Scientist: The target is a DUF4375 domain-containing protein from Sphingomonas populi, with this sequence: MKPSLRYRCRLYNKALIHPTPAWARLAAPPFALSEEMKTMSMPILLPEGALDEVDATVESFFSLVDAAIPGKVRWNTDGTDEVVNLYHALQYEGEVNNGGHDQYFHNQNGHTPVYVSALAGLRLIGALPYAELVEAMLSWAEDHPEETHGTLDSPVSPTLERLDERFFEISEERLVRKLVQEWLRRSPEVWAVPYDEFWATVFRYQGL

Its site spans helices and loops rich in asparagine and acidic residues. The starting 75-residue minibinder is: MTLKELQRRHRKIYFRIMEALGKGEMSEEVVRKFISELEEVIRELEDNFDLKKYRVKMLKSNAEGDVEFLEELLE

A model of the two together, with the target as the first chain:
């Protein structure tokens, strides 16, 4: 299941608490892009002040991109879309924080494009020790396919437990979310917008 | 109980919540039971582990987020 239903439900519940103003719905451009719009760089819209707090950065950025992927606004998961890659890097961190590499692997169900995107995102932000863990997990899955079919009641592979230990070692000094925040602070494509304009954009991407 | 075992316990609760949501089996009684199980995990973390350690802090934060989500379903 991707991403976990719990995280998606939380994000959507937050979005529904702030209804889109009627003027934002009437002003929303059609989802189909004109030829002129197809040649433009797509800005990364974030609420004013979100980049000042790492958790606000992650919540806002993740909400924006999660809405954009199903709407085909940002679809490419082959490792070439930097914004999608950062989303998958944050997803990796969130999944391991919640239930380790075992949770991450099971939730992505071995779907290679997600892992390729996460690796690209981790490398983009200089999170190379984390990228090594994702590579080690993929090598484990390739070398030991018999260990990839466990249930929630099965013991976690000792390999995945060692990856978790290393992950939390790295996390004491260096967080993926902090590196993403720093990358976004340097990006000329980030535009700070009023809070209501940000959520109007998220709802528009979701088709609401 | 070790931190690793406690994370495993939380993970099982988390997946049971996701399974119940997917099946539409989230009665008020079931939701309150999940909250109770999560509150036990949170108490164990607070009583027996160093909350300044990142792994401990994140596990507690995730369990608290799960409780917050479940409480919203009861509204």
């Amino acid at each position: 299941m991707k991403p976990s239903l719990r995280y998606r439900c939380r994000l959507y519940n937050k979005a529904l608490i702030h209804p889109t103003p009627a003027w934002a719905r009437l002003a929303a451009p059609p989802f189909a892009l004109s030829e002129e719009m197809k040649t433009m760089s797509m800005p990364i819209l974030l609420p004013e002040g979100a980049l000042d707090e790492v958790d606000a950065t992650v919540e806002s950025f993740f909400s924006l991109v999660d809405a954009a992927i199903p709407g085909k606004v940002r679809w490419n998961t082959d490792g070439t879309d930097e914004v999608v890659n950062l989303y998958h890097a944050l997803q990796y961190e969130g999944e391991v924080n919640n239930g380790g590499h075992d949770q991450y692997f099971h939730n992505q169900n071995g779907h290679t494009p997600v892992y390729v995107s996460a690796l690209a995102g981790l490398r983009l932000i200089g999170a190379l020790p984390y990228a090594e863990l994702v590579e080690a997990m993929l090598s484990w899955a390739e070398d030991h396919p018999e260990e990839t079919h466990g249930t929630l009641d099965s013991p976690v592979s000792p390999t995945l437990e060692r990856l978790d230990e290393r992950f939390f070692e790295i996390s004491e000094e260096r967080l993926v979310r902090k590196l993403v925040q720093e990358w976004l602070r340097r990006s000329p494509e980030v535009w700070a917008v009023p809070y209501d304009e940000f959520w109007a954009t998220v709802f528009r991407y979701q088709g609401l | 109980m070790t931190l690793k075992e406690l994370q495993r316990r939380h993970r099982k609760i988390y997946f049971r919540i996701m399974e119940a949501l997917g099946k539409g089996e989230m009665s008020e009684e079931v939701v309150r039971k999940f909250i109770s199980e999560l509150e036990e995990v949170i108490r164990e973390l607070e009583d027996n582990f160093d909350l300044k350690k990142y792994r401990v802090k994140m596990l507690k934060s995730n369990a608290e987020g799960d409780v917050e989500f479940l409480e919203e379903l009861l509204e």

Colleague: The binder meets that site with helices 1 and 3. All structures and binding effects here are computed, and only experiments could confirm them. Each variant is compared with the incumbent, the best design so far.

Scientist: What about F15Y, M18A, R55Q and M58F? Binder Phe15 touches target Gln103, Asn107 and Leu152, Arg55 touches target Phe168, and Met58 target Asn97. Met18 has no steady partner.

Colleague: This variant ranks far worse. The binder shifts, Tyr15 keeps only target Leu152, and binder Lys12 loses its salt bridge to target Asp153. The bulkier Phe58 may displace the binder, but no replacement is isolated.

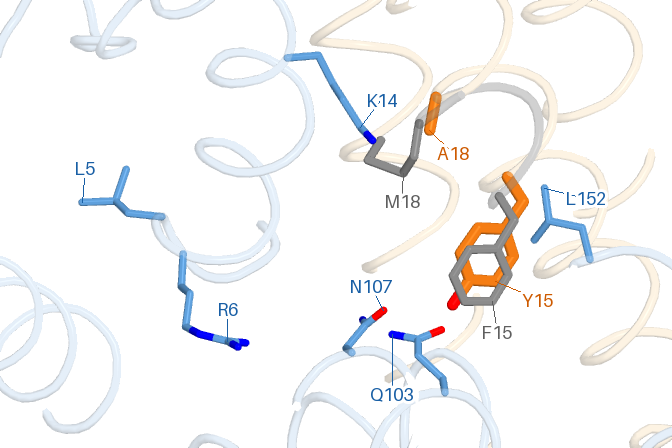
F15Y and M18A near target Gln103, Asn107 and Leu152, with old side chains gray, new ones orange and target residues blue. The close-ups each come from a single predicted structure, whose polar contacts are dashed; the text follows the consensus of the predictions, so the two can differ.

Scientist: And Y14R, M18Q, Y54K and E68R? Binder Tyr54 hydrogen-bonds to target Asn97 and Glu172 and lies against Phe168, Ser171 and Leu175. The others make little contact.

Colleague: It is expected to be a much weaker binder. No reliable pose emerges, possibly because the ring at position 54 is gone.

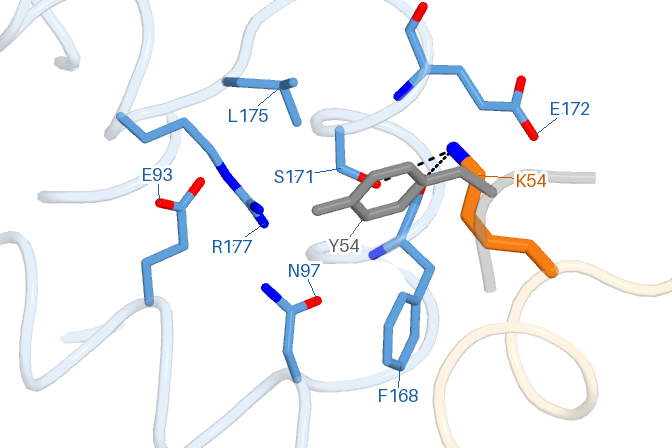
Y54K near target Asn97, Phe168 and Leu175.

Scientist: What does R11K do? Arg11, on helix 1, forms a salt bridge with target Asp102 and touches Gln103 and Leu152.

Colleague: The predicted effect is strongly negative, and the binder cannot be placed confidently. Lysine keeps the charge, so arginine's broad, hydrogen-bonding tip probably matters.

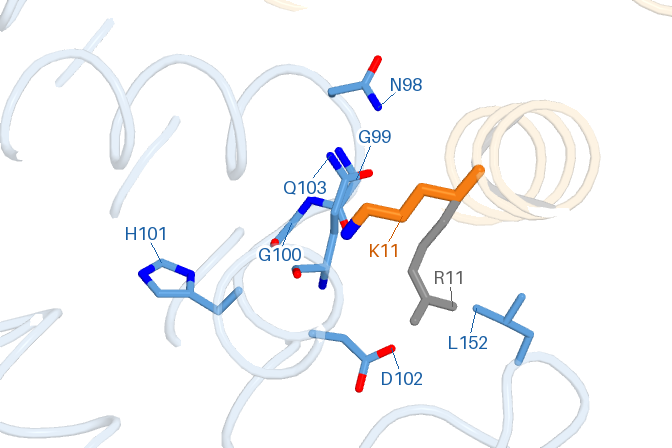
R11K, overlaid on the earlier pose, near target Asp102 and Gln103.

Scientist: How about Y14W? Binder Tyr14 only grazes target Asn98.

Colleague: It ranks far worse. The tryptophan rests against target Lys14, which doesn't explain the drop.

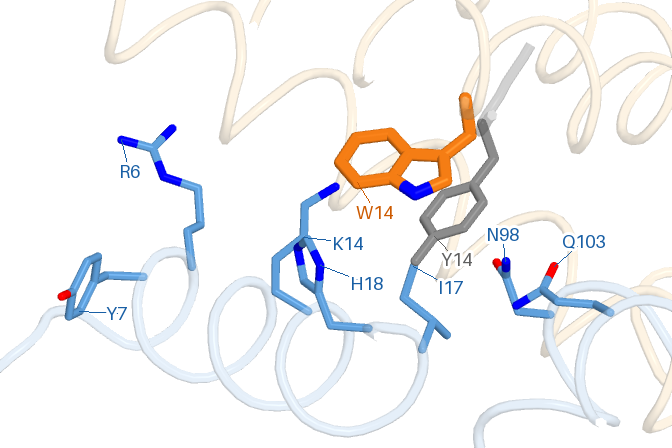
Y14W near target Lys14 and Asn98.

Scientist: Consider R8K, F15Y, D66H and E68N. Binder Arg8 pairs with target Asp102, bonds to the Leu152 and Ser154 backbone and touches Val156. Binder Phe15 sits as before, while Asp66 and Glu68 lack steady partners.

Colleague: Together they are expected to enhance affinity, and this becomes the incumbent. In a shifted pose, Lys8 keeps the bond to target Ser154, Tyr15 bonds to target Asn107, and binder His66 and His10 both bond to target Asn98. These new hydrogen bonds may explain the gain, though no single replacement can be credited.

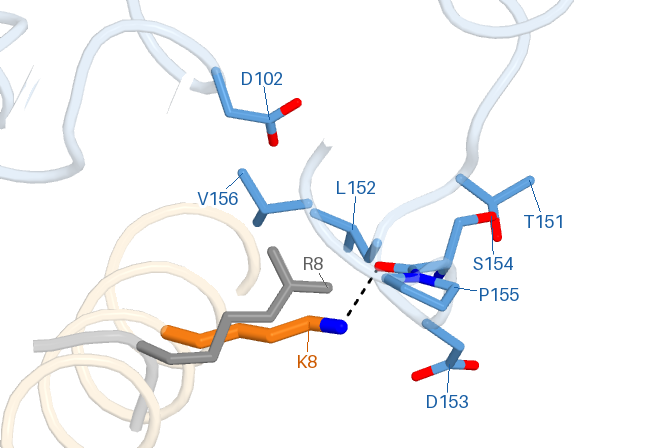
R8K near target Asp102, Ser154 and Val156.

Scientist: And L21Y? Leu21, on helix 1, brushes target Trp23.

Colleague: The predicted effect is neutral, so the incumbent stays. The tyrosine finds no lasting contact, suggesting a peripheral position in this pose.

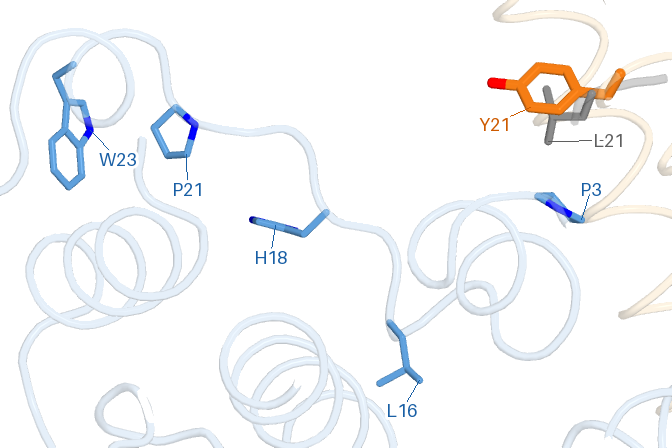
L21Y near target Trp23.

Scientist: What about Q7H? Gln7, on helix 1, rests on target Gly99.

Colleague: It ranks better and is carried forward. His7 bonds to the target Asn97 backbone and touches Gly99 and Phe168, so its ring seems to combine polar bonding with packing. The pose shifts, and binder Arg11 swaps target Asp102 for Asp164.

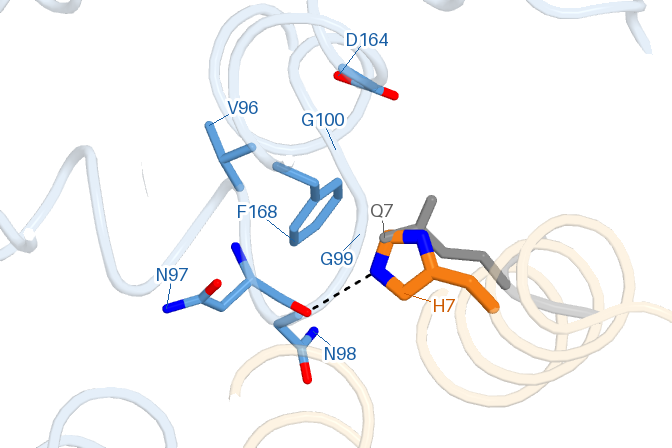
Q7H near target Asn97, Gly99 and Phe168.

Scientist: Take H7Y, R11S, Y15I and Y54N. Binder His7 and Arg11 sit as just described, Tyr15 contacts target Asp102, Gln103 and Leu152, and Tyr54 touches target Ser171 and Leu175.

Colleague: That set is expected to reduce affinity greatly. Binder Tyr7 and Asn54 make hydrogen bonds, but Ser11 loses the salt bridge and Ile15 keeps only target Leu152. Those losses may outweigh the gains.

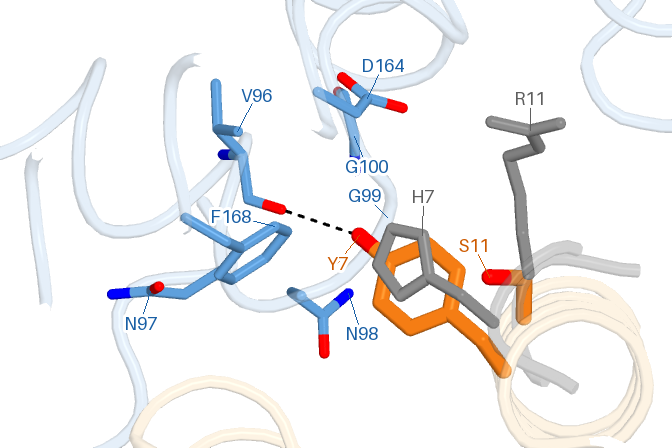
H7Y and R11S near target Val96, Gly99 and Asp164.

Scientist: How do K4N and M58V fare? Binder Lys4 skims target Glu161 and Glu165, and Met58 touches target Asn97.

Colleague: This is expected to be a stronger binder and becomes the incumbent. Asn4 hydrogen-bonds to target Glu165, Val58 touches target Phe168 as well as Asn97, and binder Arg11 returns to target Asp102. Shorter side chains may seat the helices better, though their separate effects are unknown.

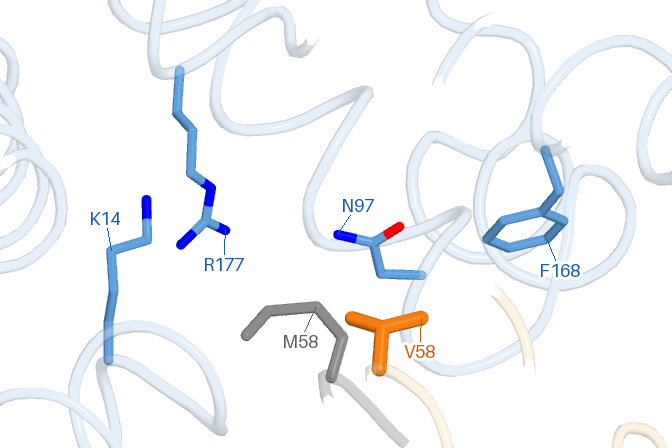
M58V near target Asn97 and Phe168.

Scientist: And I17Y? Ile17, on helix 1, lies against target Tyr12.

Colleague: It ranks about the same and is not kept. The tyrosine meets target Leu11 instead, perhaps offsetting contacts lost by binder Met18.

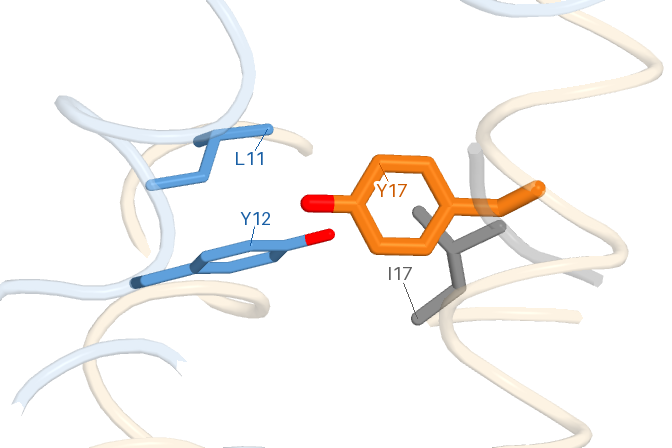
I17Y near target Leu11 and Tyr12.

Scientist: What about H10N? Binder His10 leans on target Asn98 and bonds to its backbone.

Colleague: The predicted effect is strongly negative. Asn10 hardly reaches that residue, suggesting that histidine's length and ring both help.

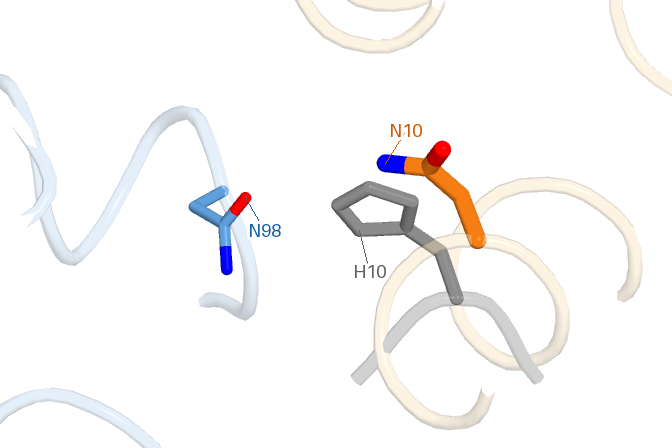
H10N near target Asn98.

Scientist: And K8M with R55L? Binder Lys8 contacts target Ser154 and Val156, while Arg55 lies on target Phe168.

Colleague: The pair ranks far worse, with no dependable pose. Removing two positive charges beside an acidic surface is a plausible cause, but either replacement could dominate.

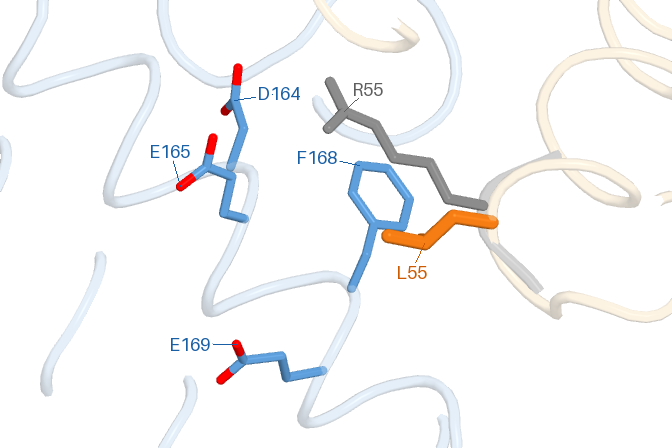
R55L, overlaid on the earlier pose, near target Glu165 and Phe168.

Scientist: What does H66D do? His66, on helix 3, touches target Tyr12 and hydrogen-bonds to Asn98.

Colleague: This reversion is expected to reduce affinity sharply. The pose shifts, and Asp66 merely grazes target Tyr7. Histidine probably helps by linking two parts of the site.

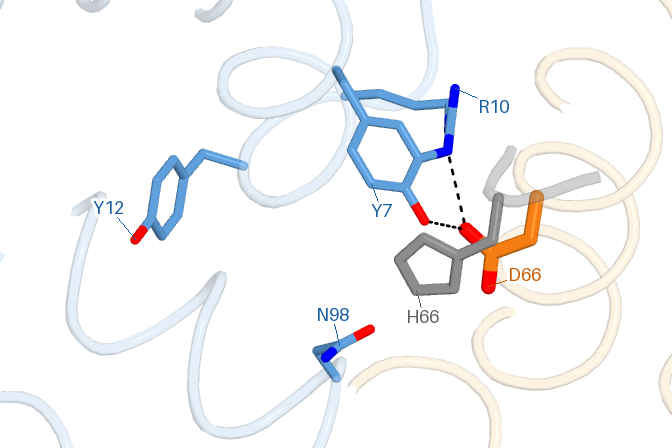
H66D near target Tyr7, Tyr12 and Asn98.

Scientist: Suppose H7Q accompanies H66D. Binder His66 sits as before, and His7 bonds to the target Asn97 and Asn98 backbone and touches Gly99 and Phe168.

Colleague: It ranks worse than the incumbent, though less severely than H66D alone. Gln7 bonds to the target Val96 and Asn97 backbone, and Asp66 forms a salt bridge with target Lys14. The shifted pose may partly compensate for the missing rings.

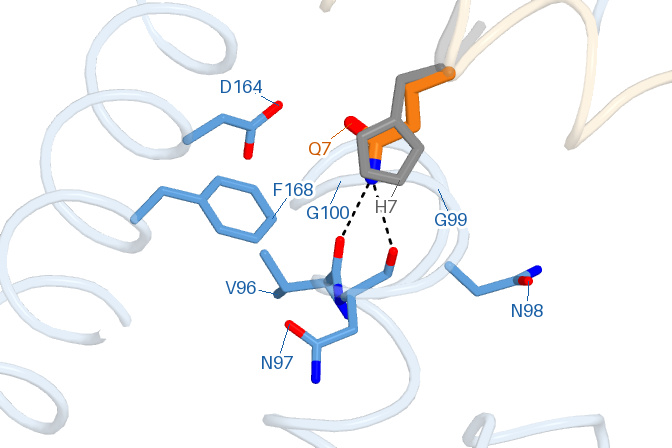
H7Q near target Val96, Asn97 and Phe168.

Scientist: How about Y14E? Binder Tyr14 now rests against target Tyr12 and Gln103.

Colleague: It is expected to be a much weaker binder. Glu14 bonds to target Asn98, but the pose moves and binder His7 loses much of its contact. The aromatic ring may help position helix 1.

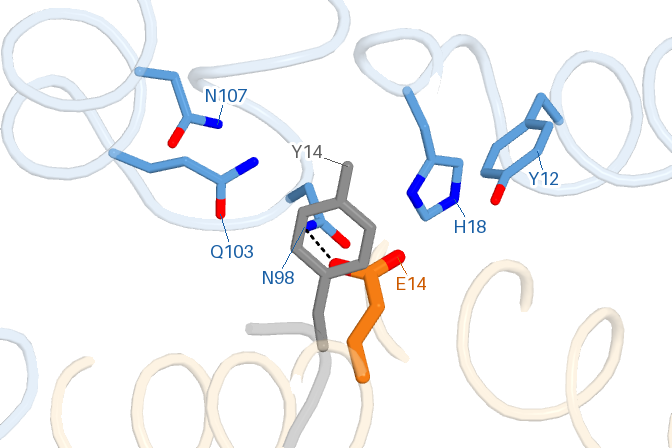
Y14E near target Tyr12, Asn98 and Gln103.

Scientist: And Y14Q with L21M? Binder Tyr14 has those same partners, and Leu21 touches target Tyr12.

Colleague: This ranks far worse. Met21 keeps its contact and Gln14 bonds to target Asn98, but binder His10 loses its hold there. Glutamine is neutral, so lost tyrosine packing fits both variants better than charge does, although L21M may contribute.

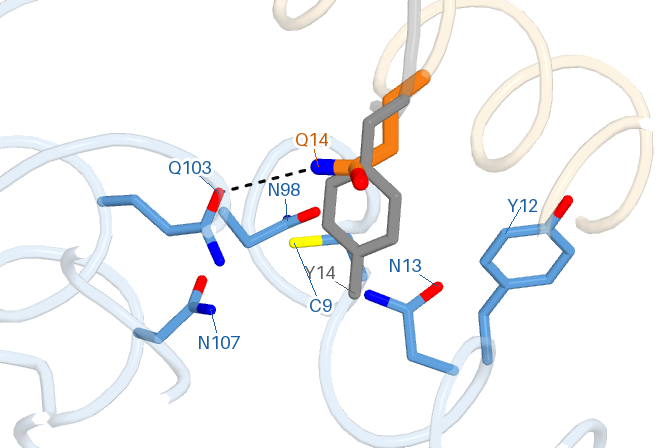
Y14Q near target Tyr12, Asn98 and Gln103.

Scientist: Which design is best overall?

Colleague: The incumbent carrying K4N, Q7H, R8K, F15Y, M58V, D66H and E68N. It ranks far better than the start and has a confidently predicted interface. Its sequence is: MTLNELHKRHRKIYYRIMEALGKGEMSEEVVRKFISELEEVIRELEDNFDLKKYRVKVLKSNAEGHVNFLEELLE

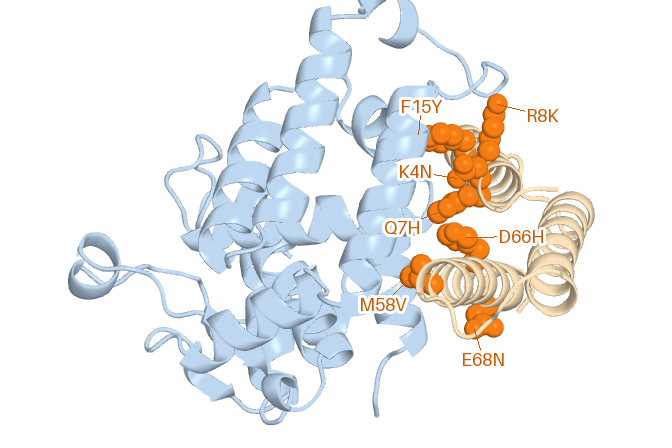
The final complex, with the target pale blue, the binder pale orange and changed side chains as orange spheres.

Scientist: So what does this target want from a binder?

Colleague: The predictions favor histidines at binder positions 7, 10 and 66, where they both pack and hydrogen-bond around target Asn97 to Gly99. They favor arginine at 11, facing target Asp102, and tyrosine at 14, against target Tyr12 and Gln103.

Other preferences are less certain, because they rest on grouped replacements or contacts alone. On helix 1, they are asparagine at 4 for target Glu165, positive side chains at 8 and 12 for the target's Asp153 loop, and tyrosine at 15 for target Asn107. On helix 3, Tyr54, Arg55 and a compact Val58 cover the target's Phe168 and Leu175 patch.

The predictions argue against lysine at 11, asparagine at 10, aspartate at 66, and either a larger ring or a ringless polar side chain at 14. Positions 17 and 21 tolerate tyrosine but show no predicted gain from it.